Side-chain substitutions in a minibinder against a bacterial phosphoribosylanthranilate isomerase

A protein surface made largely of helices and rich in alanine poses an awkward chemical problem. Methyl groups offer little to grip and cannot form hydrogen bonds, while the polar groups scattered among them can be costly to bury. The site considered here, on bacterial N-(5'-phosphoribosyl)anthranilate isomerase, is such a surface, and the binder is a 94-residue miniprotein. All structures are computer models, and every effect on binding is predicted from the modelled interface rather than measured.

Target sequence: MRTRIKICGLTREADVDAAVEAGVDAVGFVFYAKSPRAVSVAHAAALARRLPPFVTPVGLFVNAAPHELAAACAAIPTLMLQFHGDETPAQCDAVGRPYLRAARMTPGFDLLNFAQQFSSAQALLLDAYVEGYGGGGKVFDWSLVPSGVTPPLVLSGGLSAANVTDGVLKVRPWAVDVSSGVESAKGIKDADAVRRFCEAVREADARVAASEI

Starting binder sequence: GFKNFKEVFKFLIKKNPEFREALKKGDFRKSLEKLEEYAKKSDDEILKWFYEFYRSFVEEVEKVEDPEEALKFVRELMRIYFGEEGLKLFEELR

This is the structural model for those sequences.
Amino acid sequence: MRTRIKICGLTREADVDAAVEAGVDAVGFVFYAKSPRAVSVAHAAALARRLPPFVTPVGLFVNAAPHELAAACAAIPTLMLQFHGDETPAQCDAVGRPYLRAARMTPGFDLLNFAQQFSSAQALLLDAYVEGYGGGGKVFDWSLVPSGVTPPLVLSGGLSAANVTDGVLKVRPWAVDVSSGVESAKGIKDADAVRRFCEAVREADARVAASEI
Amino acid sequence: GFKNFKEVFKFLIKKNPEFREALKKGDFRKSLEKLEEYAKKSDDEILKWFYEFYRSFVEEVEKVEDPEEALKFVRELMRIYFGEEGLKLFEELR
């Protein structure tokens, strides 16, 4: 199985182009104004127009008002939603769009029950707990991920080229998500770091394939 | 309970004559008032969130001075939240 790659928090044309050249499957735009990676809907739409076919734009929201969701969806018709705040299942379902649901992983967090509550999500995005809403740069204890979670999983939170191979081998996620771990400054991606991150993911896939023979 | 905004909108048009008549006249403020009265009596989470959506929607529509631009805005939101079926319901009222 090929592990998909999402680069989140894109703010610049050159960084979108670098992610696309590295062969990522998805790019993320942050619509939470308090984030150092926040972009306007208009700017995200311009960046999304640079994407080739089969690269998915994903909009990250934290407790957004319904009209904010609508504006983003109108400007970027192919946008997949990512709910990263305290949104209830009803709030996530109300828009009627495909979405990722973020789970903040702590000891004692009941991921199986969470998956049941958000059964309509396309995937669960597993993130480290930090004060606020993500982006803290540390990994969570990957042994917290139970077996038998049926929705596809996106491994996130503090990933970098230095740790993602191990994360893929331990968790066997459908995808990985990275933001700060490939940056030279907040909201500014480092093209070499993006490339090395993607290579580390592909190294993990190669190891999995070799062990299955 | 309601599963999404489309179900709420269809229900209001079909079962709340005061909301329907206000919307038909383009009196979005009055339609909001009727929705508020109904939402206050309910524990349904999607209905309550639909009210918050609709209040914000009405506030934004009221800022648009050009009637044609306001109508374009209304139609786009109807399509996004209620689909082509919901947009047709709105157009048929008019």

Each mutant is made from the best design so far, called the incumbent, and compared with it. The first incumbent is the starting binder, which the modelling cannot place on the target with confidence.

With Glu45 to Asp in place in its fourth helix, the binder is predicted to underperform the incumbent. The substitution keeps the negative charge but holds it one methylene closer to the backbone. Neither design has a dependable pose, so contacts cannot explain the decline, and Glu45 stays.

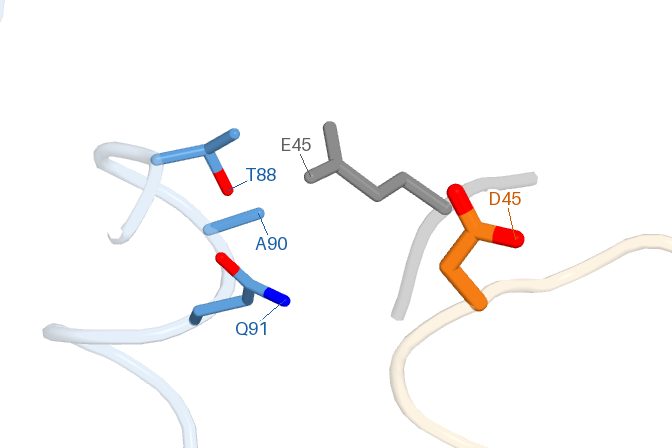
Binder Glu45 to Asp near target Thr88, Ala90 and Gln91, with the old side chain in gray, the new one in orange and target residues in blue. In every panel, a dashed line is a polar contact in that particular model; only those that persist from model to model count as bonds in the text.

When introduced into the binder's fifth helix, Tyr81 to Trp impairs predicted binding. A larger indole replaces the phenol, and the binder's position on the target remains uncertain. The substitution is dropped.

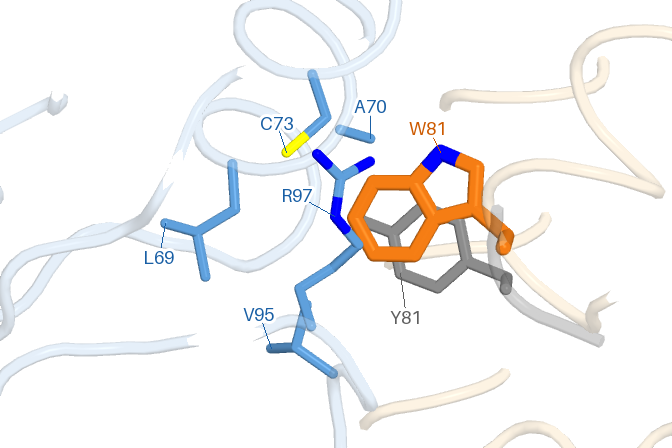
Tyr81 to Trp near target Leu69, Ala70 and Val95, with the old binder laid onto the new pose.

In silico, the affinity of the Ser56 to Ala mutant declines relative to the incumbent. Removing this hydroxyl from the fourth helix leaves only a methyl group. Alanine generally suits helices, but it yields no reliable pose here, and serine is retained.

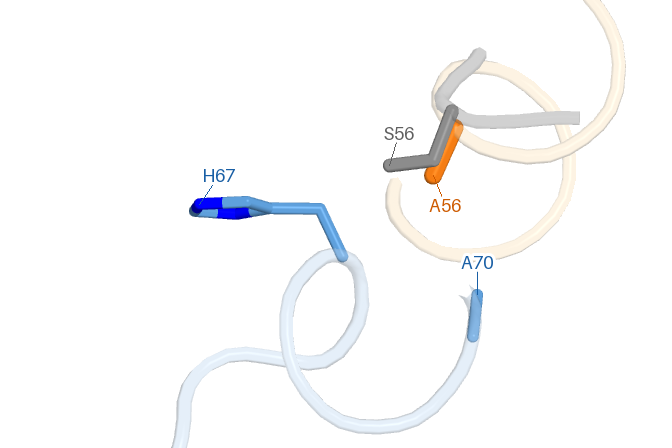
Ser56 to Ala near target His67 and Ala70, with the old binder laid onto the new pose.

If Phe5 to Tyr and Ile46 to Val are made together, the binder is expected to bind worse. One adds a hydroxyl to a ring in the first helix, and the other trims a branched side chain in the fourth. With no trustworthy pose and no separate test, the loss cannot be assigned to either, and both are discarded.

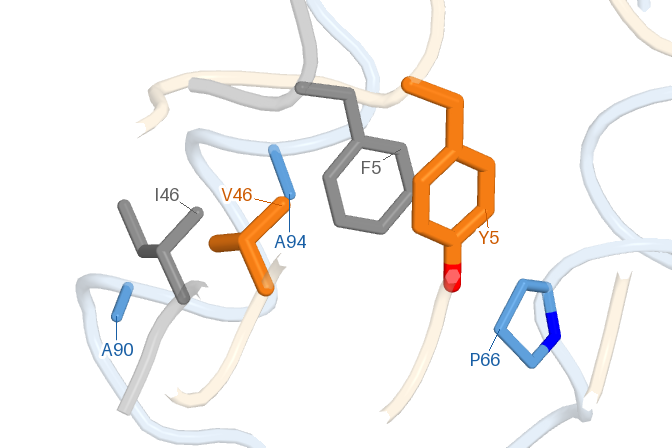
Phe5 to Tyr and Ile46 to Val near target Pro66, Ala90 and Ala94.

Were the binder to take on both Ile80 to Met and Tyr81 to Trp, the predicted result would be a loss of binding. These neighbors in the fifth helix again leave the placement unresolved. Trp81 was already unfavorable alone, and adding a flexible methionine does not overcome that. The starting binder remains the incumbent.

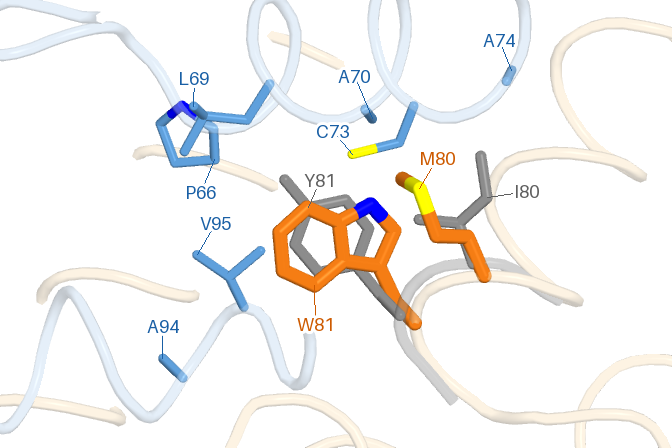
Ile80 to Met and Tyr81 to Trp near target Leu69, Ala70, Ala74 and Val95.

With Phe53 to Met in place, the binder appears in the models to outbind the incumbent. A confident pose now emerges, in which Met53, in the fourth helix, lies against target Pro66 and His67. A slender, flexible thioether can plausibly mold itself to these rings where a rigid phenyl group cannot. This mutant becomes the incumbent.

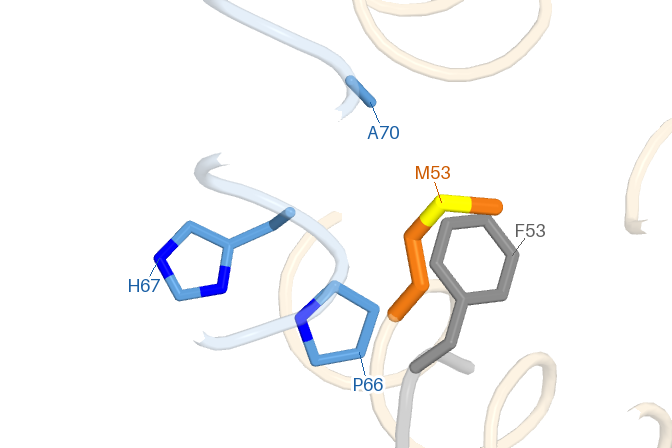
Phe53 to Met near target Pro66, His67 and Ala70.

When introduced into this new incumbent, Ser56 to Val greatly improves predicted binding. Ser56, about a helical turn from Met53, both touches target His67 and forms a hydrogen bond with it. Valine gives up the bond and keeps the packing. Its branched side chain probably covers more of the imidazole, and alanine may have been too small to do so, although it was tried before the pose had settled. Val56 is carried forward.

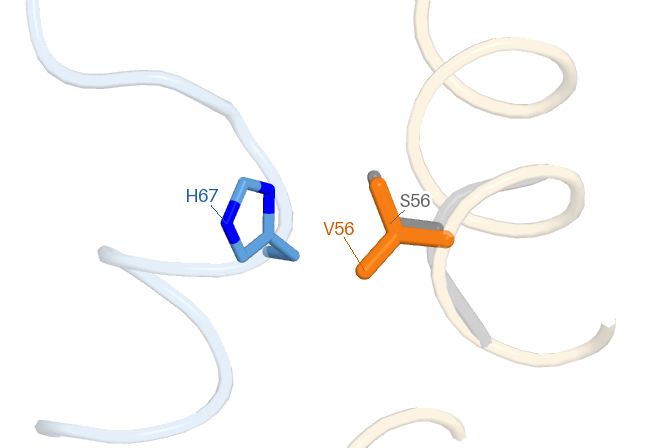
Ser56 to Val beside target His67.

In silico, the affinity of the Val56 to Glu mutant falls far below that of the incumbent. Glutamate restores a hydrogen bond to target His67 and still rests against it, but binder Met53 loses its contact with His67 and binder Ile80 loses target Ala74. The likely reading is that a long, charged side chain unsettles the nearby packing at a cost the bond cannot repay. Valine, which is kept, thus outperforms both residues that hydrogen-bond here.

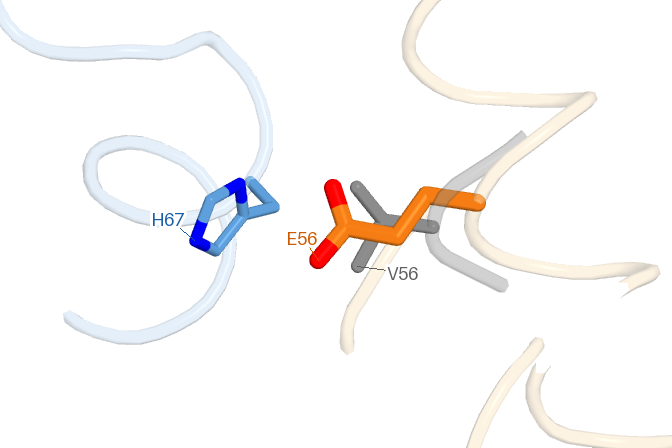
Val56 to Glu beside target His67.

If Tyr81 to Phe is made, the binder is expected to bind much worse. Tyr81 leans on target His67 in the incumbent, and removing only its hydroxyl leaves the binder without a dependable pose. No hydrogen bond from that hydroxyl to the target is seen, so the contacts do not account for so large an effect. Tyrosine stays.

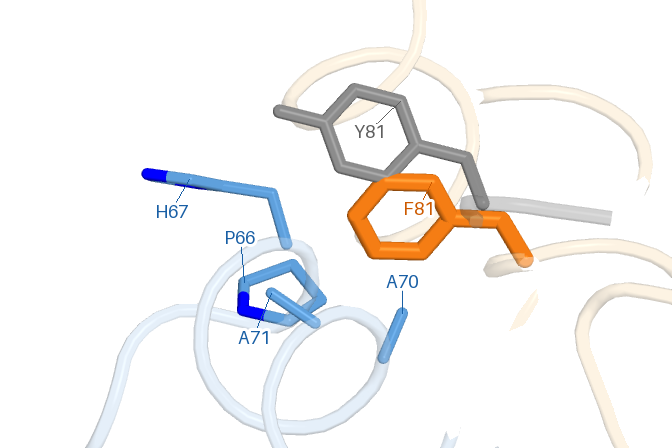
Tyr81 to Phe near target Pro66, His67, Ala70 and Ala71, with the mutant laid onto the earlier design's pose.

Were the binder to take on Lys3 to Arg and Phe5 to Leu together, the predicted result would be an improvement in binding. Lys3, in a loop, only grazes target Asp93, and Arg3 brushes Asp93 and Ala94 just as lightly. Leu5 gives up the phenyl ring's packing against target Pro66 and Ala94 but preserves the backbone-to-backbone hydrogen bond with Ala94.

In the binder's fourth helix, meanwhile, Ile46 gains contact with target Ala94 and Trp49 with Val95, while Glu45 loses contact with Ala90. The smaller leucine may let this helix settle closer, but neither substitution is tested alone, so the credit belongs to the pair. Both enter the incumbent.

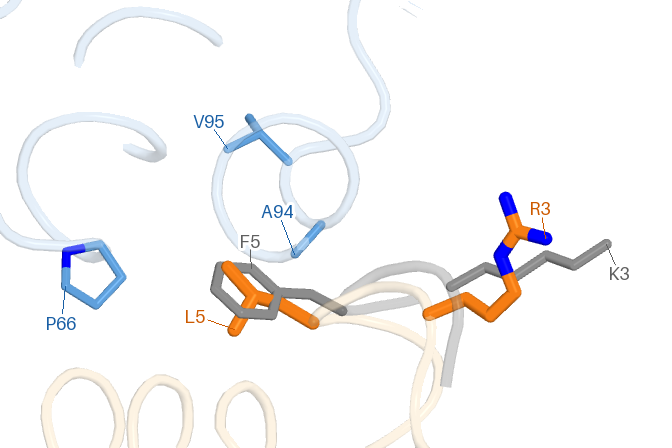
Lys3 to Arg and Phe5 to Leu, with target Pro66, Ala94 and Val95.

With Lys6 to Arg and Met53 to Phe in place, the binder is predicted to underperform the incumbent by a wide margin. Lys6, in the first helix, has no lasting contact with the target, whereas Met53 sits on Pro66 and His67. The mutant can no longer be placed reliably. Suspicion falls on the returning phenylalanine, although this pair alone cannot establish that, and neither substitution is kept.

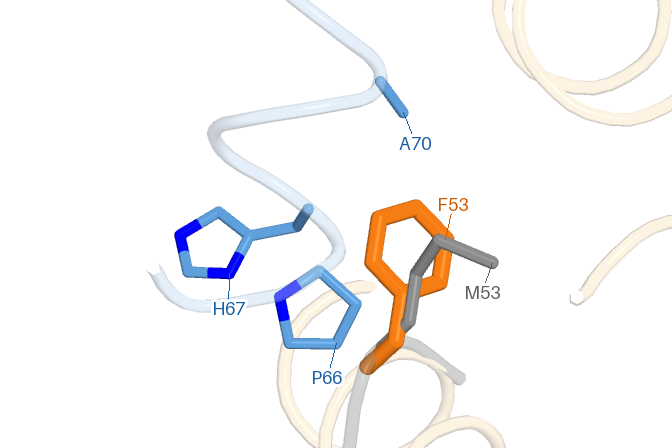
Met53 to Phe near target Pro66, His67 and Ala70, with the mutant laid onto the earlier design's pose.

When introduced together, Asn16 to His and Glu65 to Lys have essentially no effect on predicted binding. Both positions lie in binder loops and make no persistent contact with the target before or after, which probably explains why even a charge reversal is tolerated. The incumbent is unchanged.

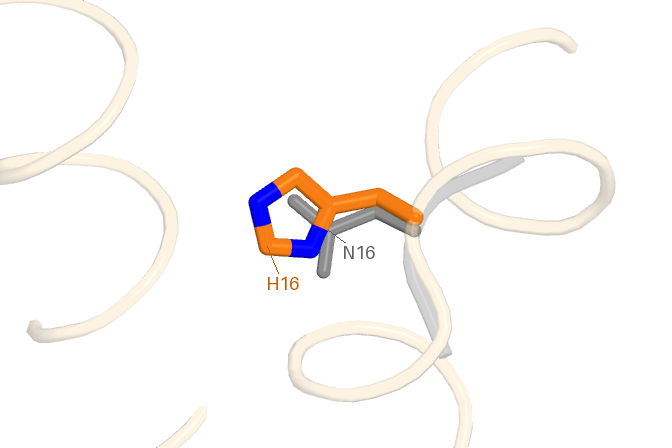
Asn16 to His, with no target residue close enough to be drawn.

In silico, the affinity of the single Met53 to Phe mutant drops far below that of the incumbent. The confident pose, with methionine against target Pro66 and His67, disappears again. This reversion is therefore sufficient for a large loss without Arg6, and the presence of Val56, Arg3 and Leu5 does not compensate. Met53 is retained.

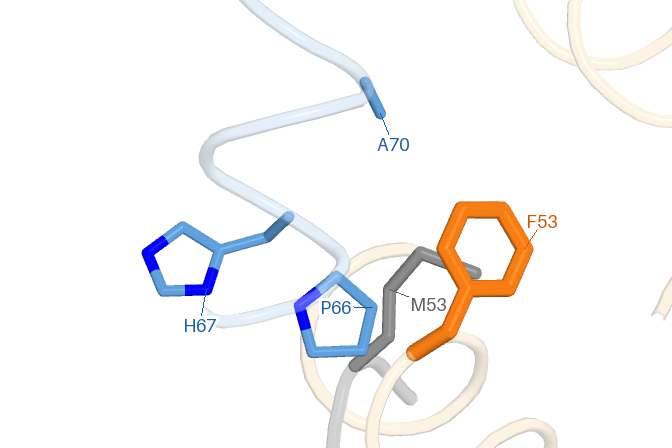
Met53 to Phe near target Pro66, His67 and Ala70.

If Tyr81 to Leu is made, the binder is expected to bind far more weakly. An aliphatic side chain replaces the ring that meets target His67, and the pose becomes uncertain. Tryptophan, phenylalanine and leucine have now all fared worse than tyrosine, which suggests that neither aromaticity nor hydrophobicity is enough. The phenol's particular shape and polarity may matter, perhaps within the binder itself, and Tyr81 stays.

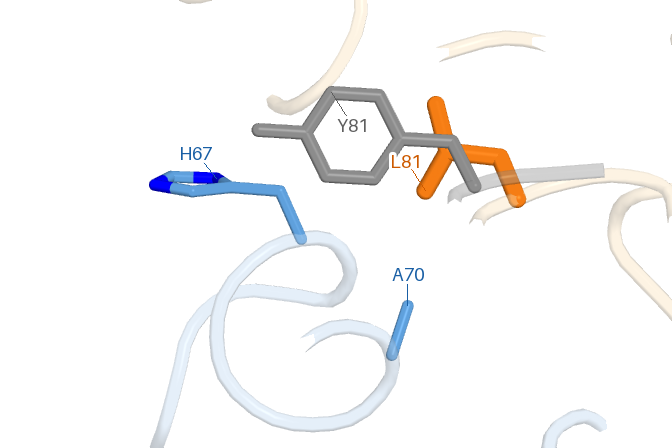
Tyr81 to Leu near target His67 and Ala70.

Were the binder to take on Trp49 to Tyr, the predicted result would be weaker binding. From the fourth helix, the indole spans target Pro66, Leu69, Gln91, Ala94 and Val95. Tyrosine adds a hydrogen bond to the backbone of target Ala64 but no longer reaches Leu69 or Val95. Binder Leu5 picks up packing on Ala94, and Glu45 on Ala90, yet these gains apparently do not replace the indole's broad nonpolar coverage. Trp49 is kept.

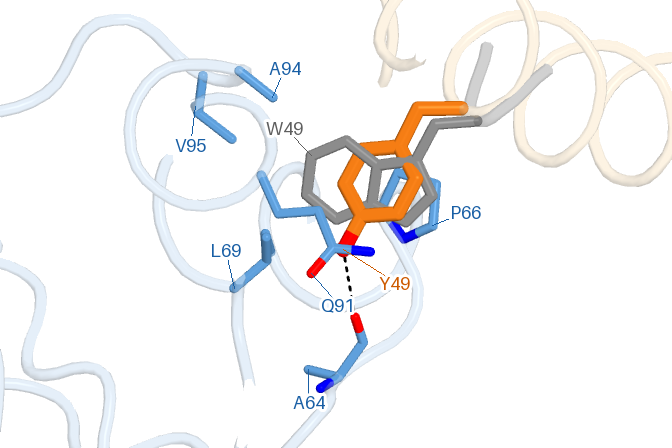
Trp49 to Tyr among target Ala64, Pro66, Leu69, Gln91, Ala94 and Val95.

The best design overall carries Lys3 to Arg, Phe5 to Leu, Phe53 to Met and Ser56 to Val. It has a confidently modelled interface and is predicted to bind far better than the starting binder.

Final binder sequence: GFRNLKEVFKFLIKKNPEFREALKKGDFRKSLEKLEEYAKKSDDEILKWFYEMYRVFVEEVEKVEDPEEALKFVRELMRIYFGEEGLKLFEELR

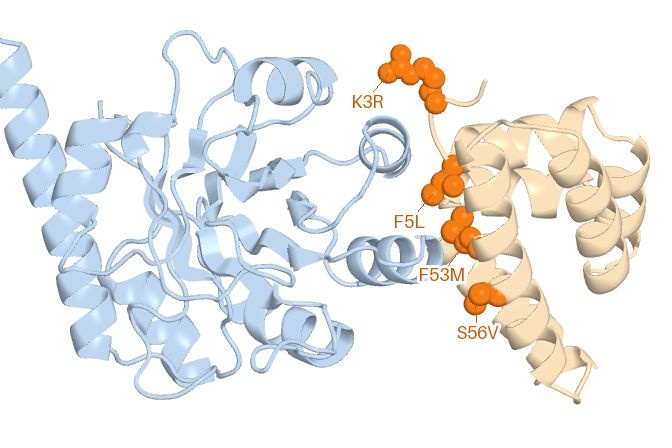
The final complex, with the target in pale blue, the binder in pale orange and side chains that differ from the start as orange spheres.

For this target, the predictions favor close, mostly nonpolar packing led by the binder's fourth helix. They favor a broad indole at position 49 to bridge target Pro66, Leu69, Gln91, Ala94 and Val95, and a flexible methionine at 53 against Pro66 and His67. Target His67 is best served by a compact, branched valine at 56 and by tyrosine at 81. Around this core, binder Ile80 covers target Ala71 and Ala74, Ile46 covers Ala90 and Ala94, and Glu45 hydrogen-bonds to Thr88. Binder Asn4 and the backbone of Leu5 also engage Ala94, with Leu5 favored only as tested alongside Arg3.

The predictions disfavor phenylalanine at 53, glutamate at 56, and tryptophan, phenylalanine or leucine at 81. With less certainty, because the pose was unresolved, they also disfavor aspartate at 45 and alanine at 56. At both 49 and 56, they argue against gaining a hydrogen bond at the expense of well-fitted packing.